The target is a bacterial phospholipid/glycerol acyltransferase domain-containing protein.

Target sequence: MCKALIQGLAGDGFSFWVGCANGVDRSFRKSLSESAYTDRVFVGCAFRGRVKALSNYGLSASVVVPEGLSPKAALRRRTLYLVKRSCMVILFPEDPYTGQWGRGSRLVFRAALDQLKPVFVICSSCLKGSDHYRVIGSCLYGAQGFWVVPHTISDGGPCDEEF

Starting minibinder: MINLAFFADRAGDPELRELFEEFFSVLRRLRKMGRRERRRRIRRALREIEEYFEAARRRGEEESSLLAQFREILEQLERE

The predicted pose of the binder on its target:
Amino acid sequence: MCKALIQGLAGDGFSFWVGCANGVDRSFRKSLSESAYTDRVFVGCAFRGRVKALSNYGLSASVVVPEGLSPKAALRRRTLYLVKRSCMVILFPEDPYTGQWGRGSRLVFRAALDQLKPVFVICSSCLKGSDHYRVIGSCLYGAQGFWVVPHTISDGGPCDEEF
Amino acid sequence: MINLAFFADRAGDPELRELFEEFFSVLRRLRKMGRRERRRRIRRALREIEEYFEAARRRGEEESSLLAQFREILEQLERE
Repeated sequence: MCKALIQGLAGDGFSFWVGCANGVDRSFRKSLSESAYTDRVFVGCAFRGRVKALSNYGLSASVVVPEGLSPKAALRRRTLYLVKRSCMVILFPEDPYTGQWGRGSRLVFRAALDQLKPVFVICSSCLKGSDHYRVIGSCLYGAQGFWVVPHTISDGGPCDEEF
Repeated sequence: MINLAFFADRAGDPELRELFEEFFSVLRRLRKMGRRERRRRIRRALREIEEYFEAARRRGEEESSLLAQFREILEQLERE
């Protein structure tokens, strides 16, 4: 599922940054490390100990935040950096057991909207548009989801939509 | 595993990059456009995508599935 999406975008010439967290990110890093596109995948880390972690499976990794930040601030700054570097974000926000968006997913979504980056959201729930962004249902390389496209706003912040 | 995100960074084909950026630029501005300007901007974006596909066909290349999806979205928006 994720493989086809990443392979399709890599075929269009995209490169990718991924997080260094355990869990789903770890499984995904393993899968990417076994692909033909490993030289286009980079791991963005908030902590030095994660750069050489075996759970990166040999993918290129680096610390992308300043020293001296609290762990929470470092994770937040890493997310902001990765959004800033990207032209779009692909987001799997739902907890598989609860269906709710986690704090990290909400941070990514808000950061992308603040930086006027499109987000392709893969979720089972229907997303609704708002005054701050447009939602368009779509299927991207076999992955059903929603493009979330922030509106150009002259003086407003991102919407506090339900997440 | 509460969140998984990929942060796609565009490298490679500059023409595809320009079309990608133009598509989302149009979408970000649609609500501030009058009906006539909206139609004009959508039609222009569709022409640019078709020109890209024609050039790709001349080189023997397949159509980008991403741009084909963008074309479909623009066609739907034109009817609204």

Every structure here is a prediction, and every statement about binding is inferred from those structures, not measured.

The first mutant, M1L/F24L, makes the modelled interaction much weaker. F24, in the binder's first helix, lies against target P118, W147 and V149, whereas the smaller leucine keeps only P118. L1, at the binder's tip, just grazes target P96. The loss of the aromatic ring from a hydrophobic patch is the likelier cause, though the mutations are not tested separately. The starting design remains the baseline.

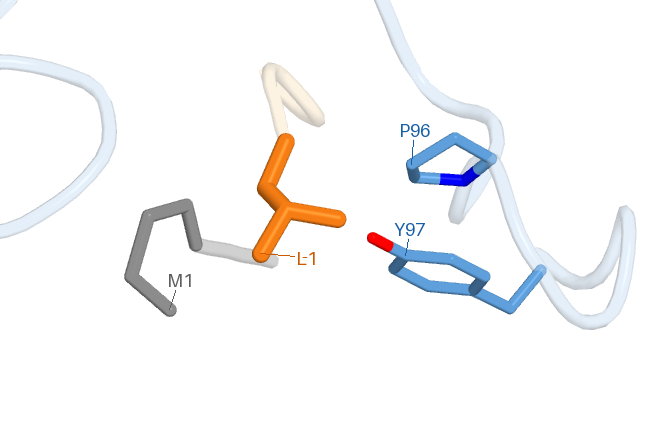
M1L near target P96 and Y97, with the old binder laid onto the new pose, the old side chain gray, the new one orange and target residues blue. Throughout, dashed lines are the polar contacts of just the one model drawn; the discussion ignores those that don't recur across predictions.

With F70S, the modelled interaction gets weaker. F70, in the binder's third helix, only brushes target W147, and serine makes no lasting contact. Binder F20 also loses target C87 and M88, so the ring may help support neighboring interface residues.

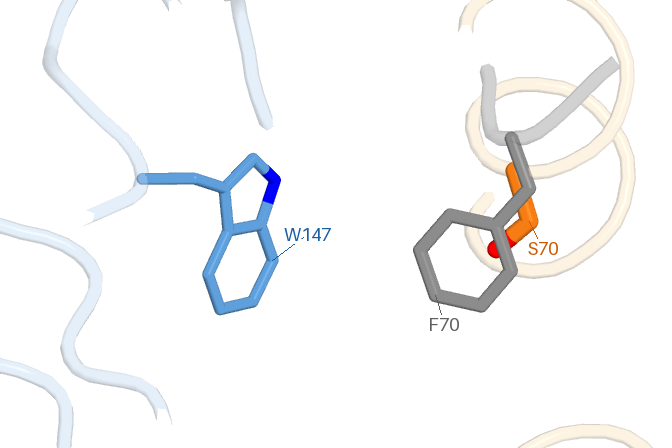
F70S beside target W147.

I2T/L27K weakens the modelled interaction sharply, and the mutant cannot be placed reliably on the target. Binder I2 is a loop residue with no regular contact, but L27, in the first helix, rests on target I136 and V149. A charged lysine is plausibly a poor match for those nonpolar side chains.

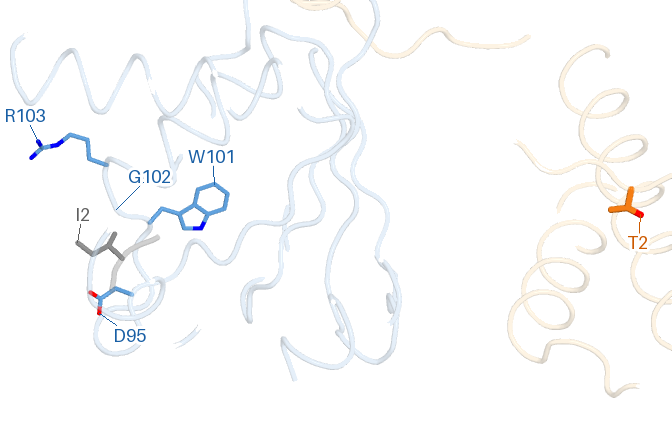
I2T near target D95, W101, G102 and R103, with the mutant laid onto the baseline's pose.

F20A/F70A gives a weaker modelled interaction. In the binder's first helix, F20 covers target F14, C87 and M88, while F70 skims target W147. Neither alanine holds a contact, which suggests that methyl groups are too short here. Since changing F70 alone is already costly, the share due to F20A is unclear.

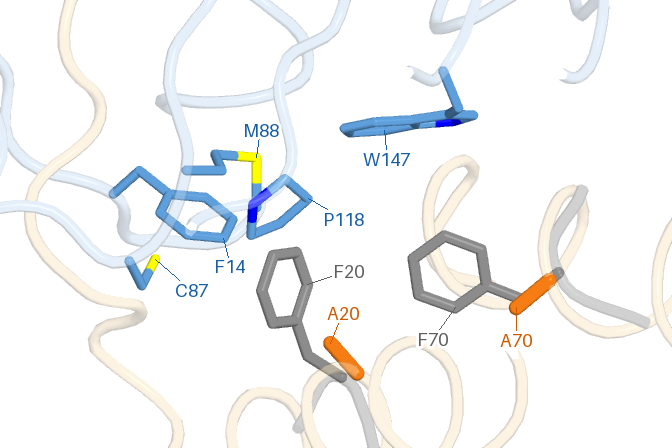
F20A/F70A with target F14, C87, M88, P118 and W147.

A5L makes the modelled interaction stronger. Position 5 lies in the binder's strand, which pairs with the target's sheet. Alanine touches target V108, and leucine keeps that contact while also reaching target L91. The longer hydrophobic side chain probably fills space that alanine leaves empty. This mutant becomes the baseline.

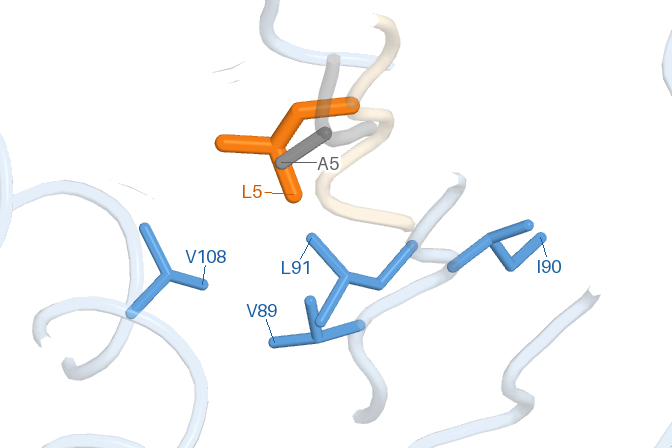
A5L among target V89, I90, L91 and V108.

The modelled interaction is far weaker with F20W/R41D. Tryptophan still meets target F14, but it gives up C87 and M88 for target D12, to whose backbone it hydrogen-bonds. The binder moves, and its strand loses backbone hydrogen bonds to target I90 and W17. The larger ring may not fit where phenylalanine does. Position 41, in the binder's second helix, is clear of the target before and after, although an indirect effect of its charge reversal is possible.

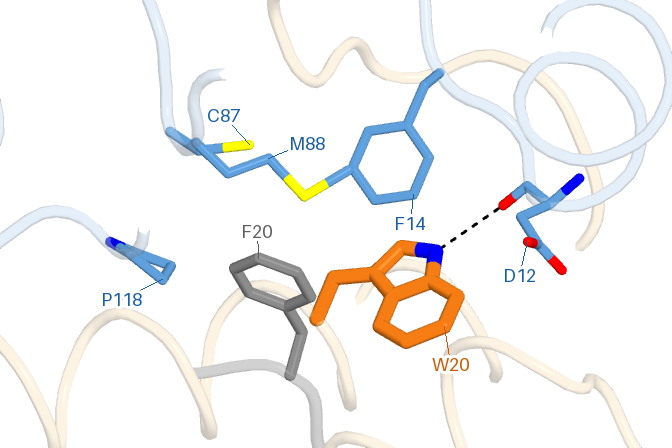
F20W with target D12, F14, C87, M88 and P118.

I2T/S65N strengthens the modelled interaction. In the binder's third helix, S65 simply leans on target Y141, while N65 keeps that contact and adds hydrogen bonds involving the backbone. Neighboring binder L66 picks up target L140 and W147. At position 2, a contact with target G104 gives way to a light touch on target V24 and D25. The new bonds are an appealing explanation, but neither mutation is isolated. Because T2 is tolerated here, L27K looks the likelier culprit in the earlier I2T/L27K mutant. The baseline now carries I2T/A5L/S65N.

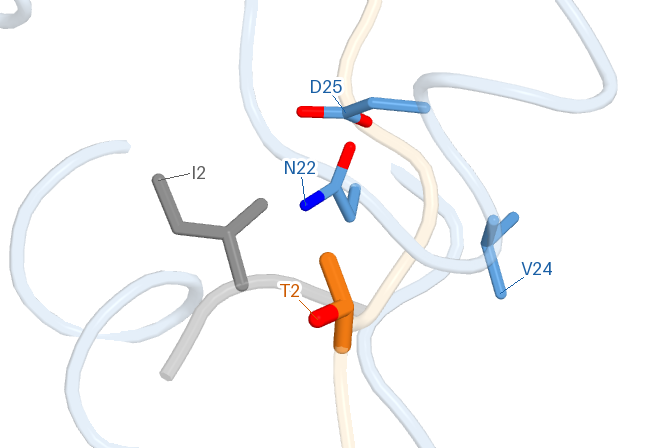
I2T near target N22, V24 and D25, with the old binder laid onto the new pose.

F6L/E80D leaves the modelled interaction about the same. In this baseline the binder's strand sits more loosely than at the start, and F6 only grazes target W17, M88 and V89. Leucine nestles against target I6, F16, F28 and I90 and forms a backbone hydrogen bond with I90. The contacts do not explain why this brings no gain. Binder residue 80, at the chain's end, stays off the target, and neither mutation is kept.

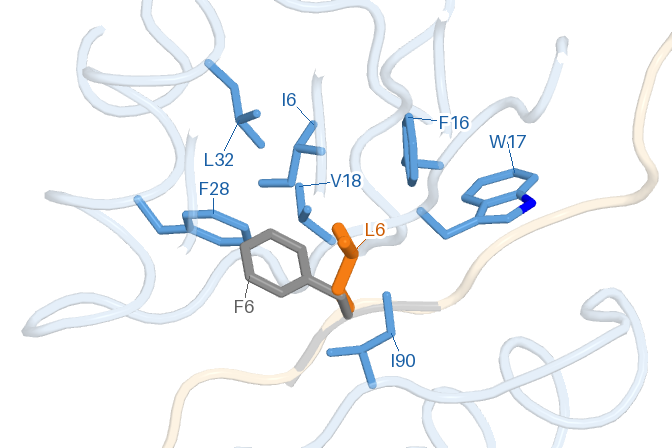
F6L among target I6, F16, W17, V18, F28, L32 and I90.

Under F7E/A8F, both in the binder's strand, the modelled interaction gets weaker. F7 has only light contacts, including target W17 and M88. Glutamate forms a salt bridge with target R85, a hydrogen bond with W17 and a backbone pairing with S15, while position 8 trades target F16 for F14. However, the binder settles differently, with its F20 leaving target C87 and M88 and its L16 leaving target F14. The new polar bonds apparently do not make up for the rearrangement.

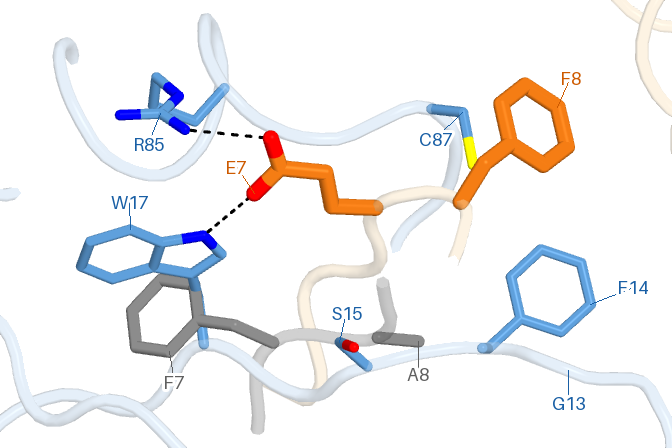
F7E/A8F with target G13, F14, S15, W17, R85 and C87, the old binder laid onto the new pose.

A11G/L27I also weakens the modelled interaction. A11, in the loop after the binder's strand, touches target F14, and glycine loses that contact. I27 keeps target V149 but exchanges I136 for P150 as the binder repositions. A more flexible loop or the different branching of isoleucine could each be responsible.

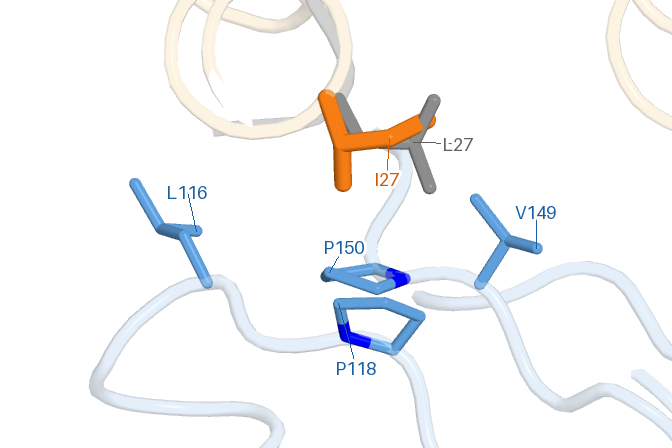
L27I with target L116, P118, V149 and P150, the old binder laid onto the new pose.

For A8H/Q69N, the modelled interaction is essentially unchanged. H8 meets target F14 in place of F16. Q69, in the binder's third helix, hydrogen-bonds to target S138 and touches C139. Asparagine preserves the S138 bond and adds bonds to target W147 and the C139 backbone. The binder again moves, losing the L16 and F20 contacts that F7E/A8F loses, so those losses need not mean a weaker prediction. The extra hydrogen bonds may compensate here. The baseline stays as it is.

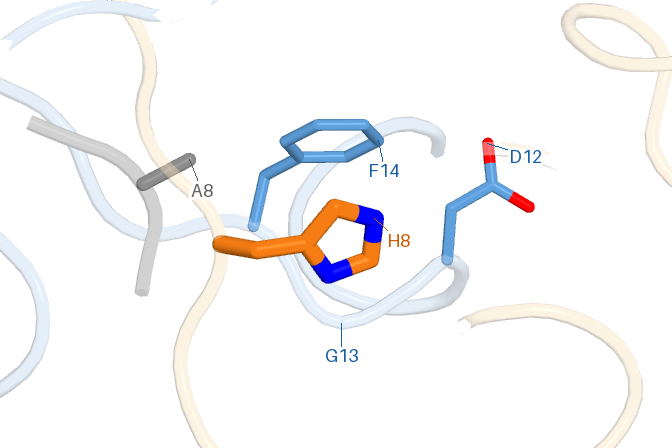
A8H near target D12, G13 and F14, with the old binder laid onto the new pose.

N3W/Q69W makes the modelled interaction much weaker. N3, just before the binder's strand, sits against target F92, whereas tryptophan only skims that residue and others such as V24 and S105. W69 lies over target I136, S138 and W147 but lacks the hydrogen bond to S138, and binder L30 loses target R134. Bulk seems a poor substitute for a small polar group at one or both sites.

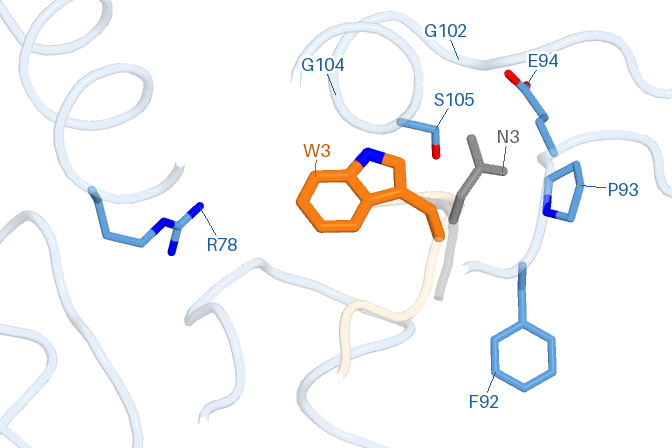
N3W with target R78, F92, P93, E94, G102, G104 and S105.

A weaker modelled interaction follows from A8P/Q69F. F69 contacts target I136 and W147 but cannot hydrogen-bond to S138 through its side chain. P8, which has no backbone NH for strand pairing, touches target C87 instead of F16. The binder slides into an arrangement with new backbone bonds to target F92, I90 and W17, while its F20 leaves target C87 and M88. The result fits a preference for an amide at position 69, though proline could also be the cause.

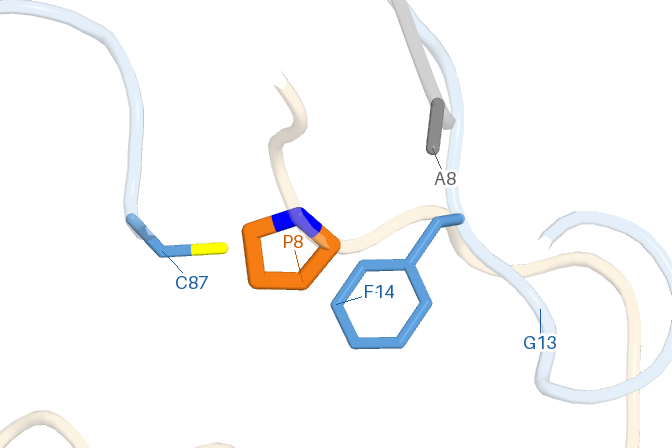
A8P near target G13, F14 and C87, with the old binder laid onto the new pose.

With F7E alone, the modelled interaction gets weaker. Glutamate replaces the ring's light contacts with a touch on target C87, and this time forms no salt bridge with R85. The binder is displaced, its F20 again leaving target C87 and M88. F7E is therefore costly without A8F, perhaps because a charge in the binder's strand disturbs how it sits along the target's sheet.

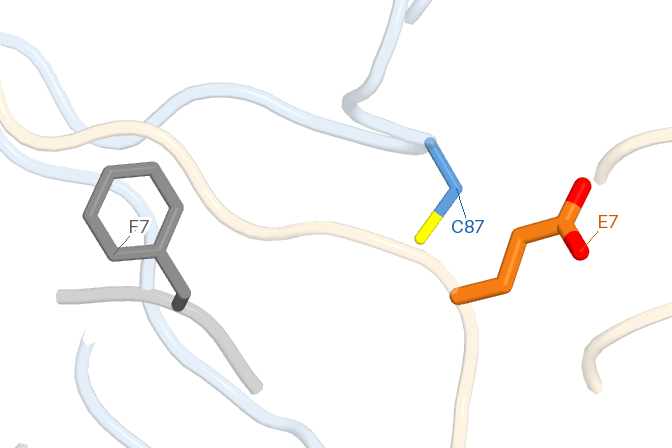
F7E beside target C87, with the old binder laid onto the new pose.

L4W/L16W weakens the modelled interaction greatly. In the binder's strand, L4 lightly touches target F28, I90 and L91, while W4 makes a backbone pairing with target F92. In the first helix, W16 keeps target F14 but loses D12. Binder F20 comes off target F14, and binder N65 loses its hydrogen bonds to target Y141. One or both large rings may be pushing the helices out of place.

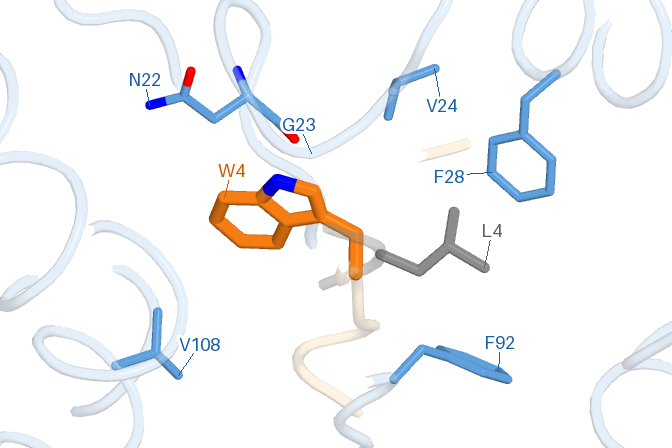
L4W with target N22, G23, V24, F28, F92 and V108.

L27K/R28P leaves the modelled interaction far weaker, with no trustworthy placement of the binder. In the baseline, binder L27 covers target I136 and V149, while binder R28 lies against target P150 and hydrogen-bonds to the backbones of L116 and T152. Proline cannot donate hydrogen bonds and tends to break helices. Lysine at 27 again accompanies the loss of a reliable pose, so either mutation could be enough.

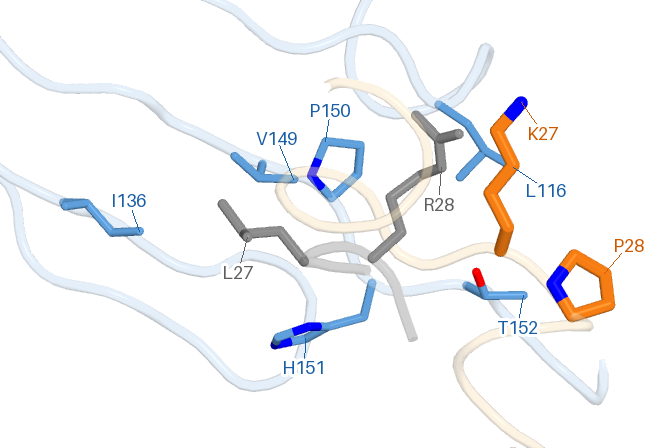
L27K/R28P with target L116, I136, V149, P150, H151 and T152, the mutant laid onto the baseline's pose.

The best design is the baseline carrying I2T/A5L/S65N. Its modelled interaction is much stronger than that of the starting design, and its interface is predicted with confidence.

Final sequence: MTNLLFFADRAGDPELRELFEEFFSVLRRLRKMGRRERRRRIRRALREIEEYFEAARRRGEEESNLLAQFREILEQLERE

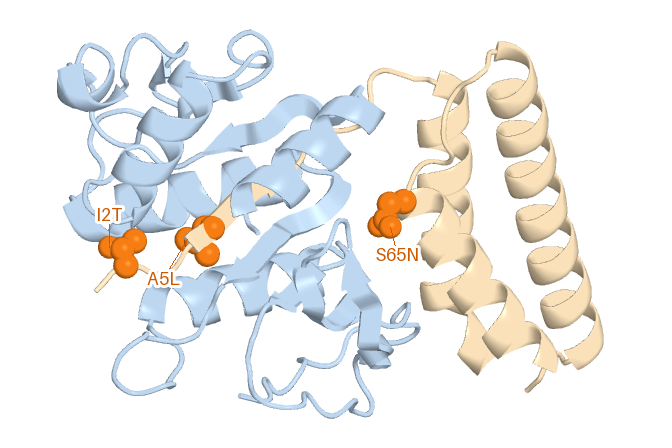
The whole final complex, with the target pale blue, the binder pale orange and side chains that differ from the start as orange spheres.

The predictions favor a binder whose first helix presents a hydrophobic face to the target's sheet: F20 on target F14, C87 and M88, F24 on target P118, W147 and V149, and L27 on target I136 and V149. Phenylalanine suits the first two positions and leucine the third, although every substitution tried there comes with a second mutation. Beside that face, binder R28, R31 and K32 hydrogen-bond to the backbones of target L116, D131 and T152.

In the binder's third helix, the predictions favor amides that can hydrogen-bond, with N65 at target Y141 and glutamine or asparagine at 69 facing target S138. Hydrophobic residues surround them, with binder L66 and F70 on target W147 and binder I73 on target I136. In the binder's strand, leucine is favored over alanine at 5 and phenylalanine over glutamate at 7, though the strand's exact contacts vary between models and neither residue holds a firm one in the final complex.

The clearest things to avoid are serine at binder position 70, glutamate at 7 and lysine at 27. On the less direct evidence of paired mutations, the predictions also disfavor shrinking F20 or F24, aromatic rings at 69, tryptophan at 3, 4, 16 or 20, and proline at 8 or 28.